Student: A phenylalanine juts from a helix at the heart of this site on an archaeal adenylate kinase.

The target is: MTLAIVTGIPGVGKSTVLKILQKMSDNVQIINYGDLMLEEAIKRDYVSHRDEIRKLPRSIQLKLQRIAAEKIAELKSPDRIVIVDTHSVIKTPFGYLPGLPFSILDILKPDYIIAIKASPKEISYRRSLDPNRRRDIEEESEIERHLMFEDIFNAAYAAYINCMYLTVQNEHGKQEDAAKKIFKVLSGD

The starting minibinder is: SPLKQFAAALVSLASSGVFNKKELEALKAAIDKEFEEVSEDDEETRRDLEQLRKAIEYLEEQQQ

In silico complex, binder last:
């Protein structure tokens, strides 16, 4: 039984790496944390659309996080590798906030926290390819800061829950290598 | 446990948005003291302390 939290800031190619990883084994189950929260929020008539979640009272947002974590913990099985696809850091105009409350870590009990990384230049380039998002183009120094705060928070999370924190580089053309490295770690090979 | 306390302090300092030089130095000193007291054979705790120390150094770089 293995549970890993996989993180990555926008533009690292996390979804591509995870898609490859999903195809490598039937024992891998990938859960997008935000999608599960949305599903639970819709079930409870809190929202009808994803954009409404961040408008909910903070206490309700925390409740949804807890419900999602409990649902994921129920998926644990001796033969399964569970991957929680989420964000560990929230960028705001005033700084960076933790995306994973310690109480959620206590429910999930991950064996690994893995950050998918790429160079600030590669991230900047990948973000610039979005035809709808000129305002998402950031300077490389801002991207470097975002990557560093991810490392700061992930290191704190890993120490809190006593698990290993790893980083995996996903440079251009290396997404299969990144997926293979993650699979090797999680399968014990 | 000391690790949970250190992790909570680091998250709080990193989230504050204000310069906290004294608090960062105190946290780093507390981590260094704990590192000296932990058994050389306790690889998991030593790994966690090293990761926290490195994370504090990153935060110090951001709060110049």
């Amino acid at each position: 039984m293995t549970l890993a939290i996989v993180t990555g800031i926008p533009g690292v190619g996390k979804s591509t790496v995870l898609k490859i990883l999903q195809k490598m084994s039937d024992n891998v189950q990938i859960i997008n944390y935000g999608d599960l929260m949305l599903e639970e929020a819709i079930k409870r008539d809190y929202v009808s659309h994803r954009d409404e979640i961040r408008k909910l009272p903070r206490s309700i947002q925390l409740k949804l996080q807890r419900i999602a974590a409990e649902k994921i913990a129920e998926l644990k099985s001796p033969d399964r590798i569970v991957i929680v696809d989420t964000h560990s850091v929230i960028k705001t105009p005033f700084g960076y906030l933790p995306g994973l409350p310690f109480s959620i870590l206590d429910i999930l009990k991950p064996d690994y926290i893995i950050a998918i990384k790429a160079s600030p230049k590669e991230i900047s380039y990948r973000r610039s390819l979005d035809p709808n998002r000129r305002r998402d183009i950031e300077e490389e120094s801002e991207i470097e800061r975002h990557l560093m705060f991810e490392d700061i928070f992930n290191a704190a999370y890993a120490a809190y829950i006593n698990c290993m924190y790893l980083t995996v580089q996903n440079e251009h053309g290396k997404q299969e290598d990144a997926a293979k490295k993650i699979f090797k770690v999680l399968s014990g090979d | 446990s000391p690790l949970k306390q250190f992790a909570a302090a680091l998250v709080s300092l990193a989230s504050s948005g204000v310069f906290n030089k004294k608090e960062l130095e105190a946290l780093k000193a507390a981590i260094d003291k704990e590192f000296e007291e932990v058994s050389e054979d306790d690889e998991e705790t030593r790994r966690d302390l090293e990761q926290l120390r490195k994370a504090i150094e990153y935060l110090e770089e951001q709060q110049q």

How do they meet?

Tutor: That phenylalanine, target F153, lies against the binder's first helix, and the third helix supplies further contacts. All structures and effects here are computational predictions judged at the interface, not measurements. Residues we number up to 64 are the binder's, and higher ones are the target's.

Student: Take V11Y, T45V and Q62M. V11 touches P98, F102 and F153, T45 has no steady partner, and Q62 meets R145, M148 and F149. Is predicted binding enhanced?

Tutor: No, greatly diminished. The mutant has no reliable placement, so contacts cannot identify a culprit.

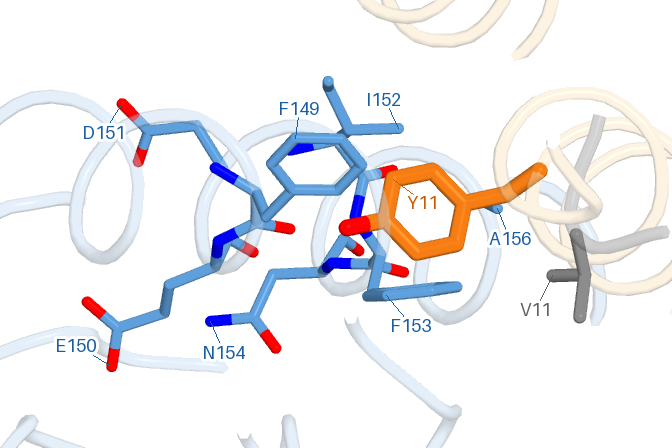
V11Y overlaid on the starting pose near I152 and F153, with the old side chain gray, the new orange and target residues blue. In every panel, a dashed line is a polar contact in that particular model; the description keeps to bonds found in a majority of the models.

Student: Do S15A and T45V give better computed affinity? S15 grazes Y96, L97, P98 and F153.

Tutor: No, far poorer, with no clear pose. T45V is common to both mutants, making it a suspect, though unproven.

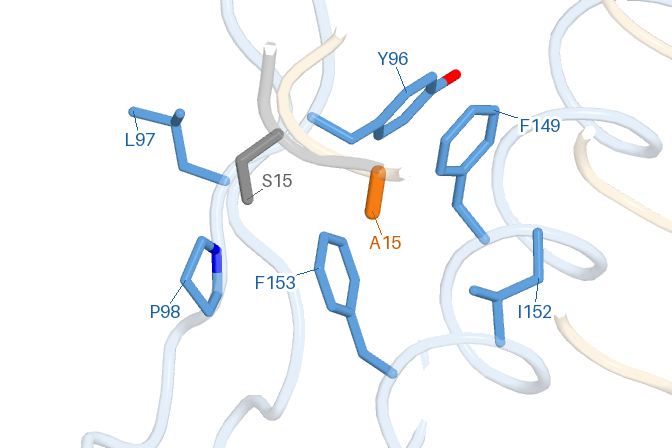
S15A overlaid on the starting pose near Y96, P98 and F153.

Student: Is F19L, K54R and E61Q predicted to be better? Loop residue F19 and K54 lack steady contacts, and E61 brushes M148.

Tutor: No, far worse. Docking becomes uncertain, which those sparse contacts don't explain.

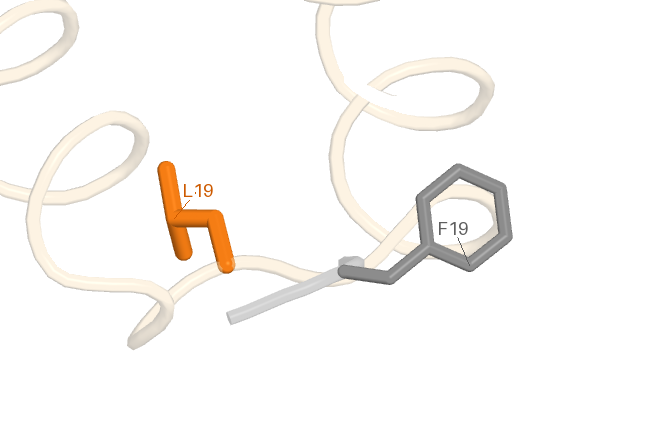
F19L overlaid on the starting pose, with no target residue nearby.

Student: Suppose V11Y and Q62M come with D48N, where D48 rests on A159. Is modelled binding enhanced?

Tutor: Yes, and this becomes the incumbent, our best design so far. Y11 keeps valine's partners and reaches Y157. N48 adds hydrogen bonds to N162 and the C163 backbone, which R47 releases. M62 trades the R145 hydrogen bond for packing. Filling the aromatic patch and adding an amide donor plausibly help, but the credit is shared.

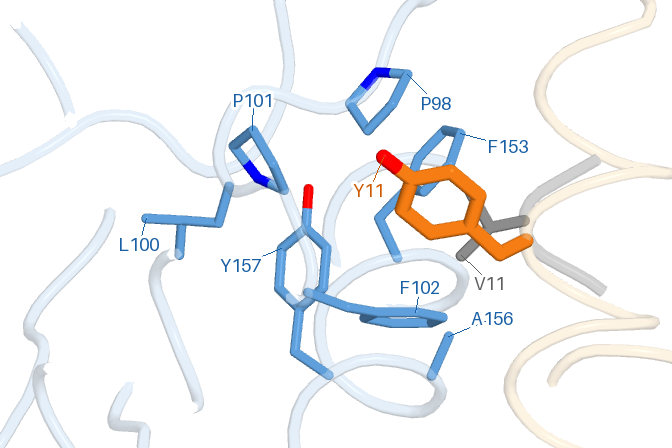
V11Y beside P98, F102, F153 and Y157.

Student: K4 touches Y160, R47 touches M164, and A55 touches I152. Do K4R, R47Y and A55M improve expected affinity?

Tutor: No, it is about equal, so the incumbent stays. R4 gains a D106 salt bridge and hydrogen bonds to Y160, Y47 bonds to the Y165 backbone, and M55 adds D151 and A155. E44 loses its hold on N162 through M164, perhaps cancelling the gains.

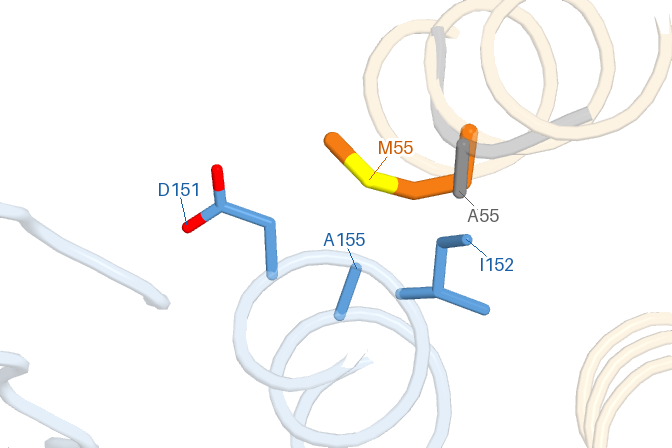
A55M beside D151, I152 and A155.

Student: What about Y11W, E44R and L52W? Y11 occupies the aromatic patch, E44 bonds to the M164 backbone, and L52 covers A155 and A159. Is this predicted better?

Tutor: No, far worse, without a dependable pose. The tryptophans may be too bulky, although E44R could also contribute.

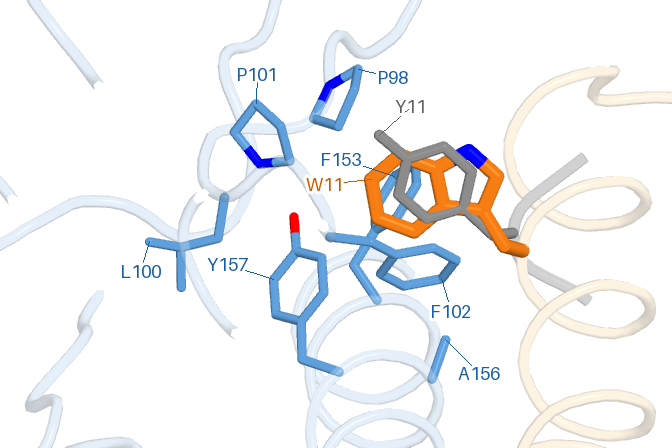
Y11W beside P98, F102, F153 and Y157.

Student: Is predicted binding enhanced by Y11R, F19W and E61F? In the incumbent, F19 leans on F149, while E61 still skims M148.

Tutor: No, sharply diminished. The binder shifts, R11 retains only F102, W19 hardly reaches F149, and F61 finds no partner. A charge probably suits the aromatic patch poorly.

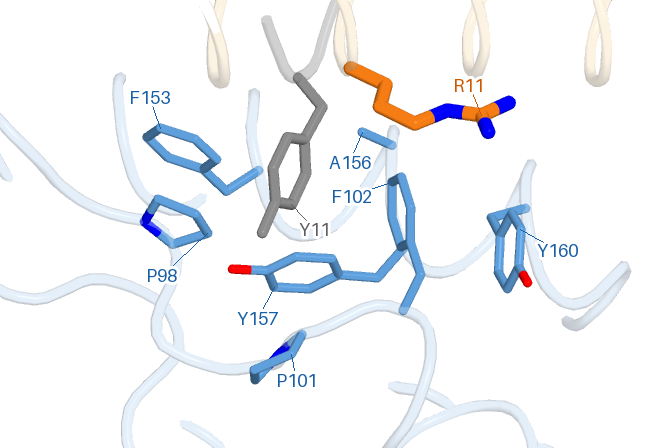
Y11R beside F102, F153 and Y157.

Student: S15K, N48Q and L52Q alter the light touch on P98, the bonds to N162 and C163, and the cover over A155 and A159. Is computed affinity better?

Tutor: No, much poorer, and no pose is convincing. Longer side chains may crowd the interface, and glutamine is a polar substitute for leucine.

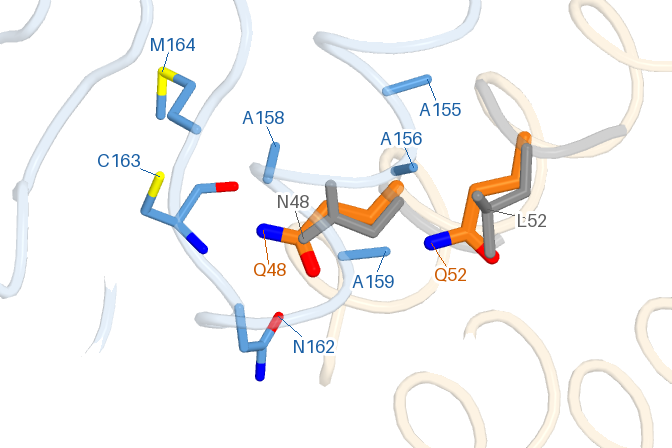
N48Q and L52Q overlaid on the incumbent's pose near A155, A159 and N162.

Student: L10 sits against I152, and L52 against those alanines. Do L10M and L52N make a better predicted binder?

Tutor: No, a far worse one, with uncertain placement. Polarity facing the alanines' methyl groups is again suspect, though L10M isn't cleared.

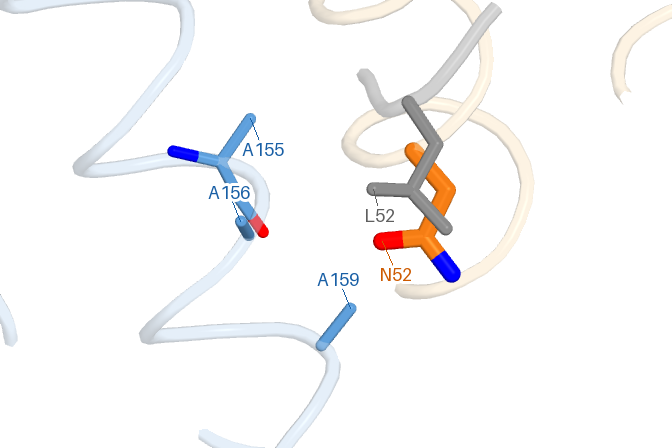
L52N overlaid on the incumbent's pose near A155, A156 and A159.

Student: Consider L3H, F19L and N48V. L3 contacts A159 and N162, F19 contacts F149, and N48 bonds to N162 and C163. Is modelled binding enhanced?

Tutor: No, greatly diminished. H3 makes only glancing contact, L19 leaves F149, and V48 keeps just A159. E44 and T45 also lose hydrogen bonds, suggesting that the polar network around N162 unravels.

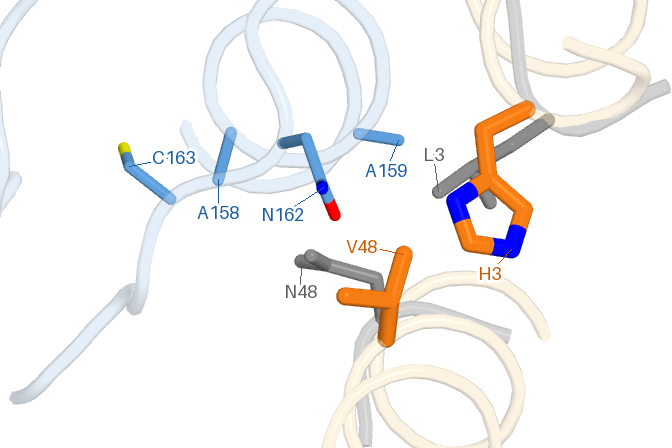
N48V and L3H beside A159, N162 and C163.

Student: Do D41S and E44L give better expected affinity? Loop residue D41 has no regular partner, and E44 lies along N162, C163 and M164.

Tutor: Yes, and this is the new incumbent. S41 stays unengaged, L44 packs against all three despite losing a backbone hydrogen bond, and R47 gains one to the Y165 backbone. Leucine may suit the nonpolar cysteine and methionine, or shedding negative charge may help.

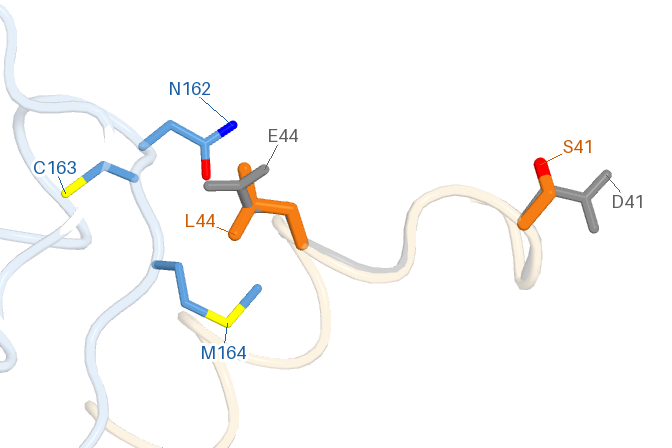
E44L and D41S, shown with N162, C163 and M164.

Student: Is the L3Y and R47P mutant predicted better? L3 meets A159 and N162, and R47 holds M164 and Y165.

Tutor: No, worse. Y3 only brushes A159, P47 disengages, and both T45 and N48 lose their bonds to N162. Proline likely disturbs the third helix.

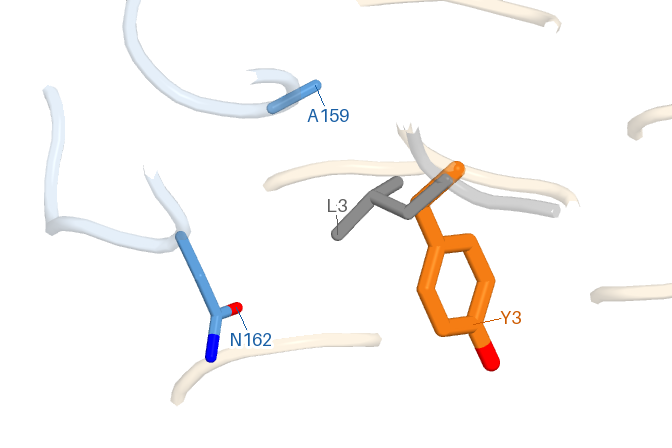
L3Y beside A159 and N162.

Student: A8 grazes F102, S15 grazes F153 and nearby residues, and A55 rests on I152. Do A8Q, S15G and A55G enhance computed binding?

Tutor: No, it falls steeply, leaving no trustworthy pose. The flexible glycines may destabilize both contacting helices.

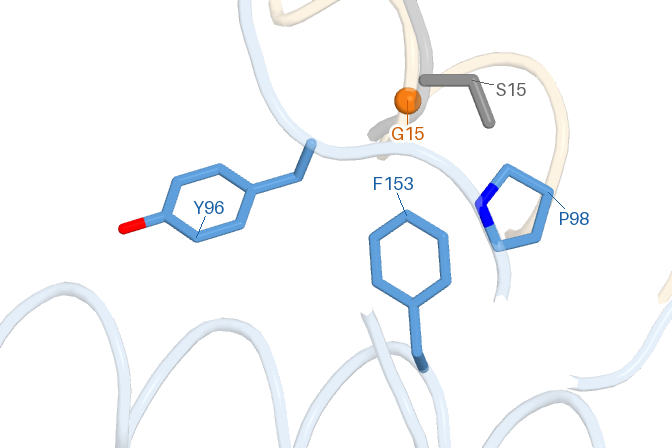
S15G overlaid on the incumbent's pose near Y96, P98 and F153.

Student: Do F6L, Y11F and F19G improve predicted affinity? F6 lacks steady contact, Y11 fills the aromatic patch, and F19 touches F149.

Tutor: No, it is about equal. L6 remains unengaged and G19 loses F149, but F11 keeps all of tyrosine's partners. The ring seems to matter more than the hydroxyl.

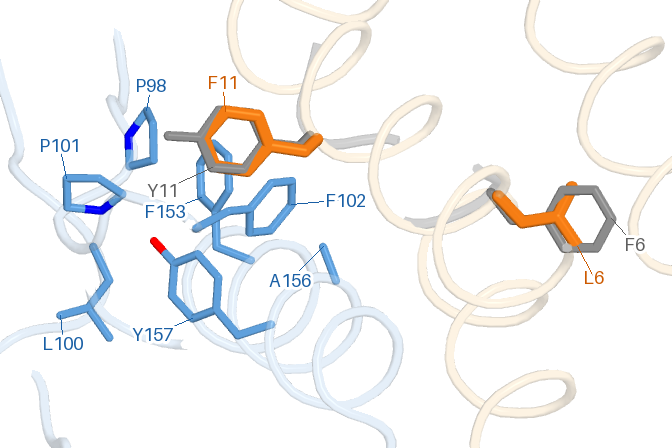
Y11F and F6L, shown with F102, F153 and Y157.

Student: And S15A with E43P? S15 skims P98 and F153, while E43 has no lasting contact. Is that predicted better?

Tutor: No, comparable. A15 settles onto P98 and F153 as Y11 loses F153, possibly an even trade. P43 stays off the target, and proline is often tolerated near a helix's start. Since S15A is acceptable here, suspicion of T45V grows.

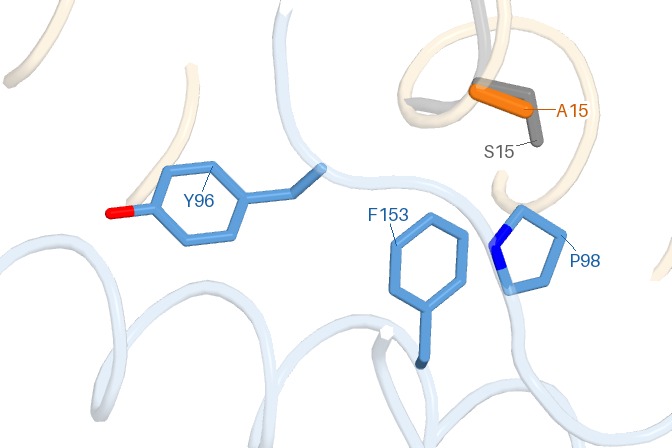
S15A beside Y96, P98 and F153.

Student: Is modelled binding enhanced by K4R and L44M? K4 lies on Y160, and L44 on N162 through M164.

Tutor: No, essentially unaltered. M44 keeps leucine's contacts, and R4 again bridges to D106 and bonds to Y160, but Q51 loses its Y165 backbone bond. A salt bridge competing with water may add little.

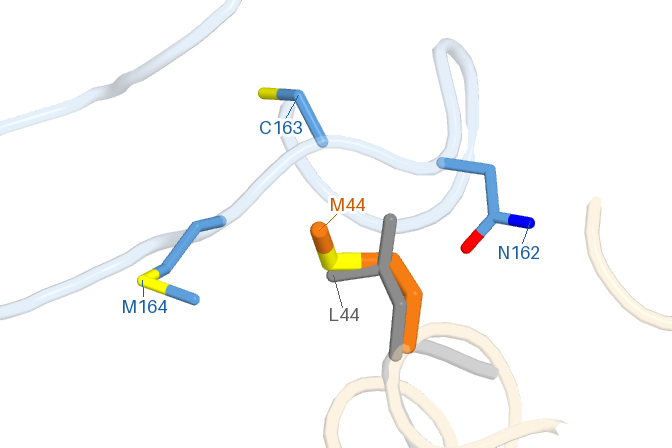
L44M beside N162, C163 and M164.

Student: Do L3T, R47Q and Q51N give better expected affinity? L3 touches A159 and N162, while R47 and Q51 both bond to the Y165 backbone.

Tutor: No, about equal. T3 keeps A159, the shorter Q47 and N51 scarcely reach Y165, and T45 and N48 lose their N162 bonds. The contacts don't explain why this costs so little.

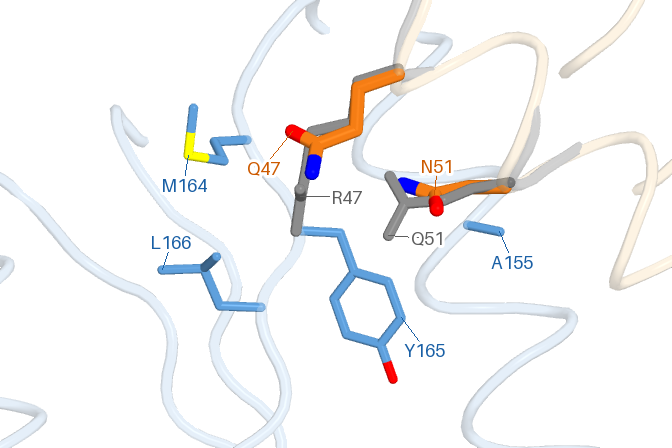
R47Q and Q51N beside A155, M164 and Y165.

Student: Which design comes out best overall?

Tutor: The incumbent carrying V11Y, D41S, E44L, D48N and Q62M. It is predicted to bind far better than the start, with a confidently modelled interface.

Its sequence is: SPLKQFAAALYSLASSGVFNKKELEALKAAIDKEFEEVSESDELTRRNLEQLRKAIEYLEEMQQ

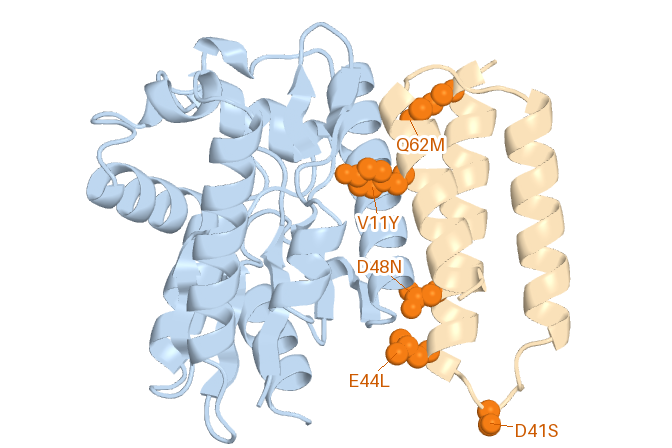
The final complex, with the target pale blue, the binder pale orange and the replaced side chains as orange spheres.

Student: So what does this target want from a binder?

Tutor: The predictions favor a broad nonpolar face spanning two helices. On the first, position 11 suits tyrosine or phenylalanine against P98, F102, F153 and Y157, flanked by A7, L10 and A14. On the third, L52 covers A155 and A159, while A55, Y58, L59 and M62 cover the surface around M148, F149 and I152. Beside the target's N162 loop, they favor leucine or methionine at 44, threonine at 45 and asparagine at 48.

Arginine at 4 brings no evident predicted gain, and the Y165 hydrogen bonds appear dispensable. The predictions disfavor mutants with arginine or tryptophan at 11, polar or bulky residues at 52, valine at 45 or 48, proline at 47, or glycines within the helices. Because every mutant combines replacements, each preference remains an inference.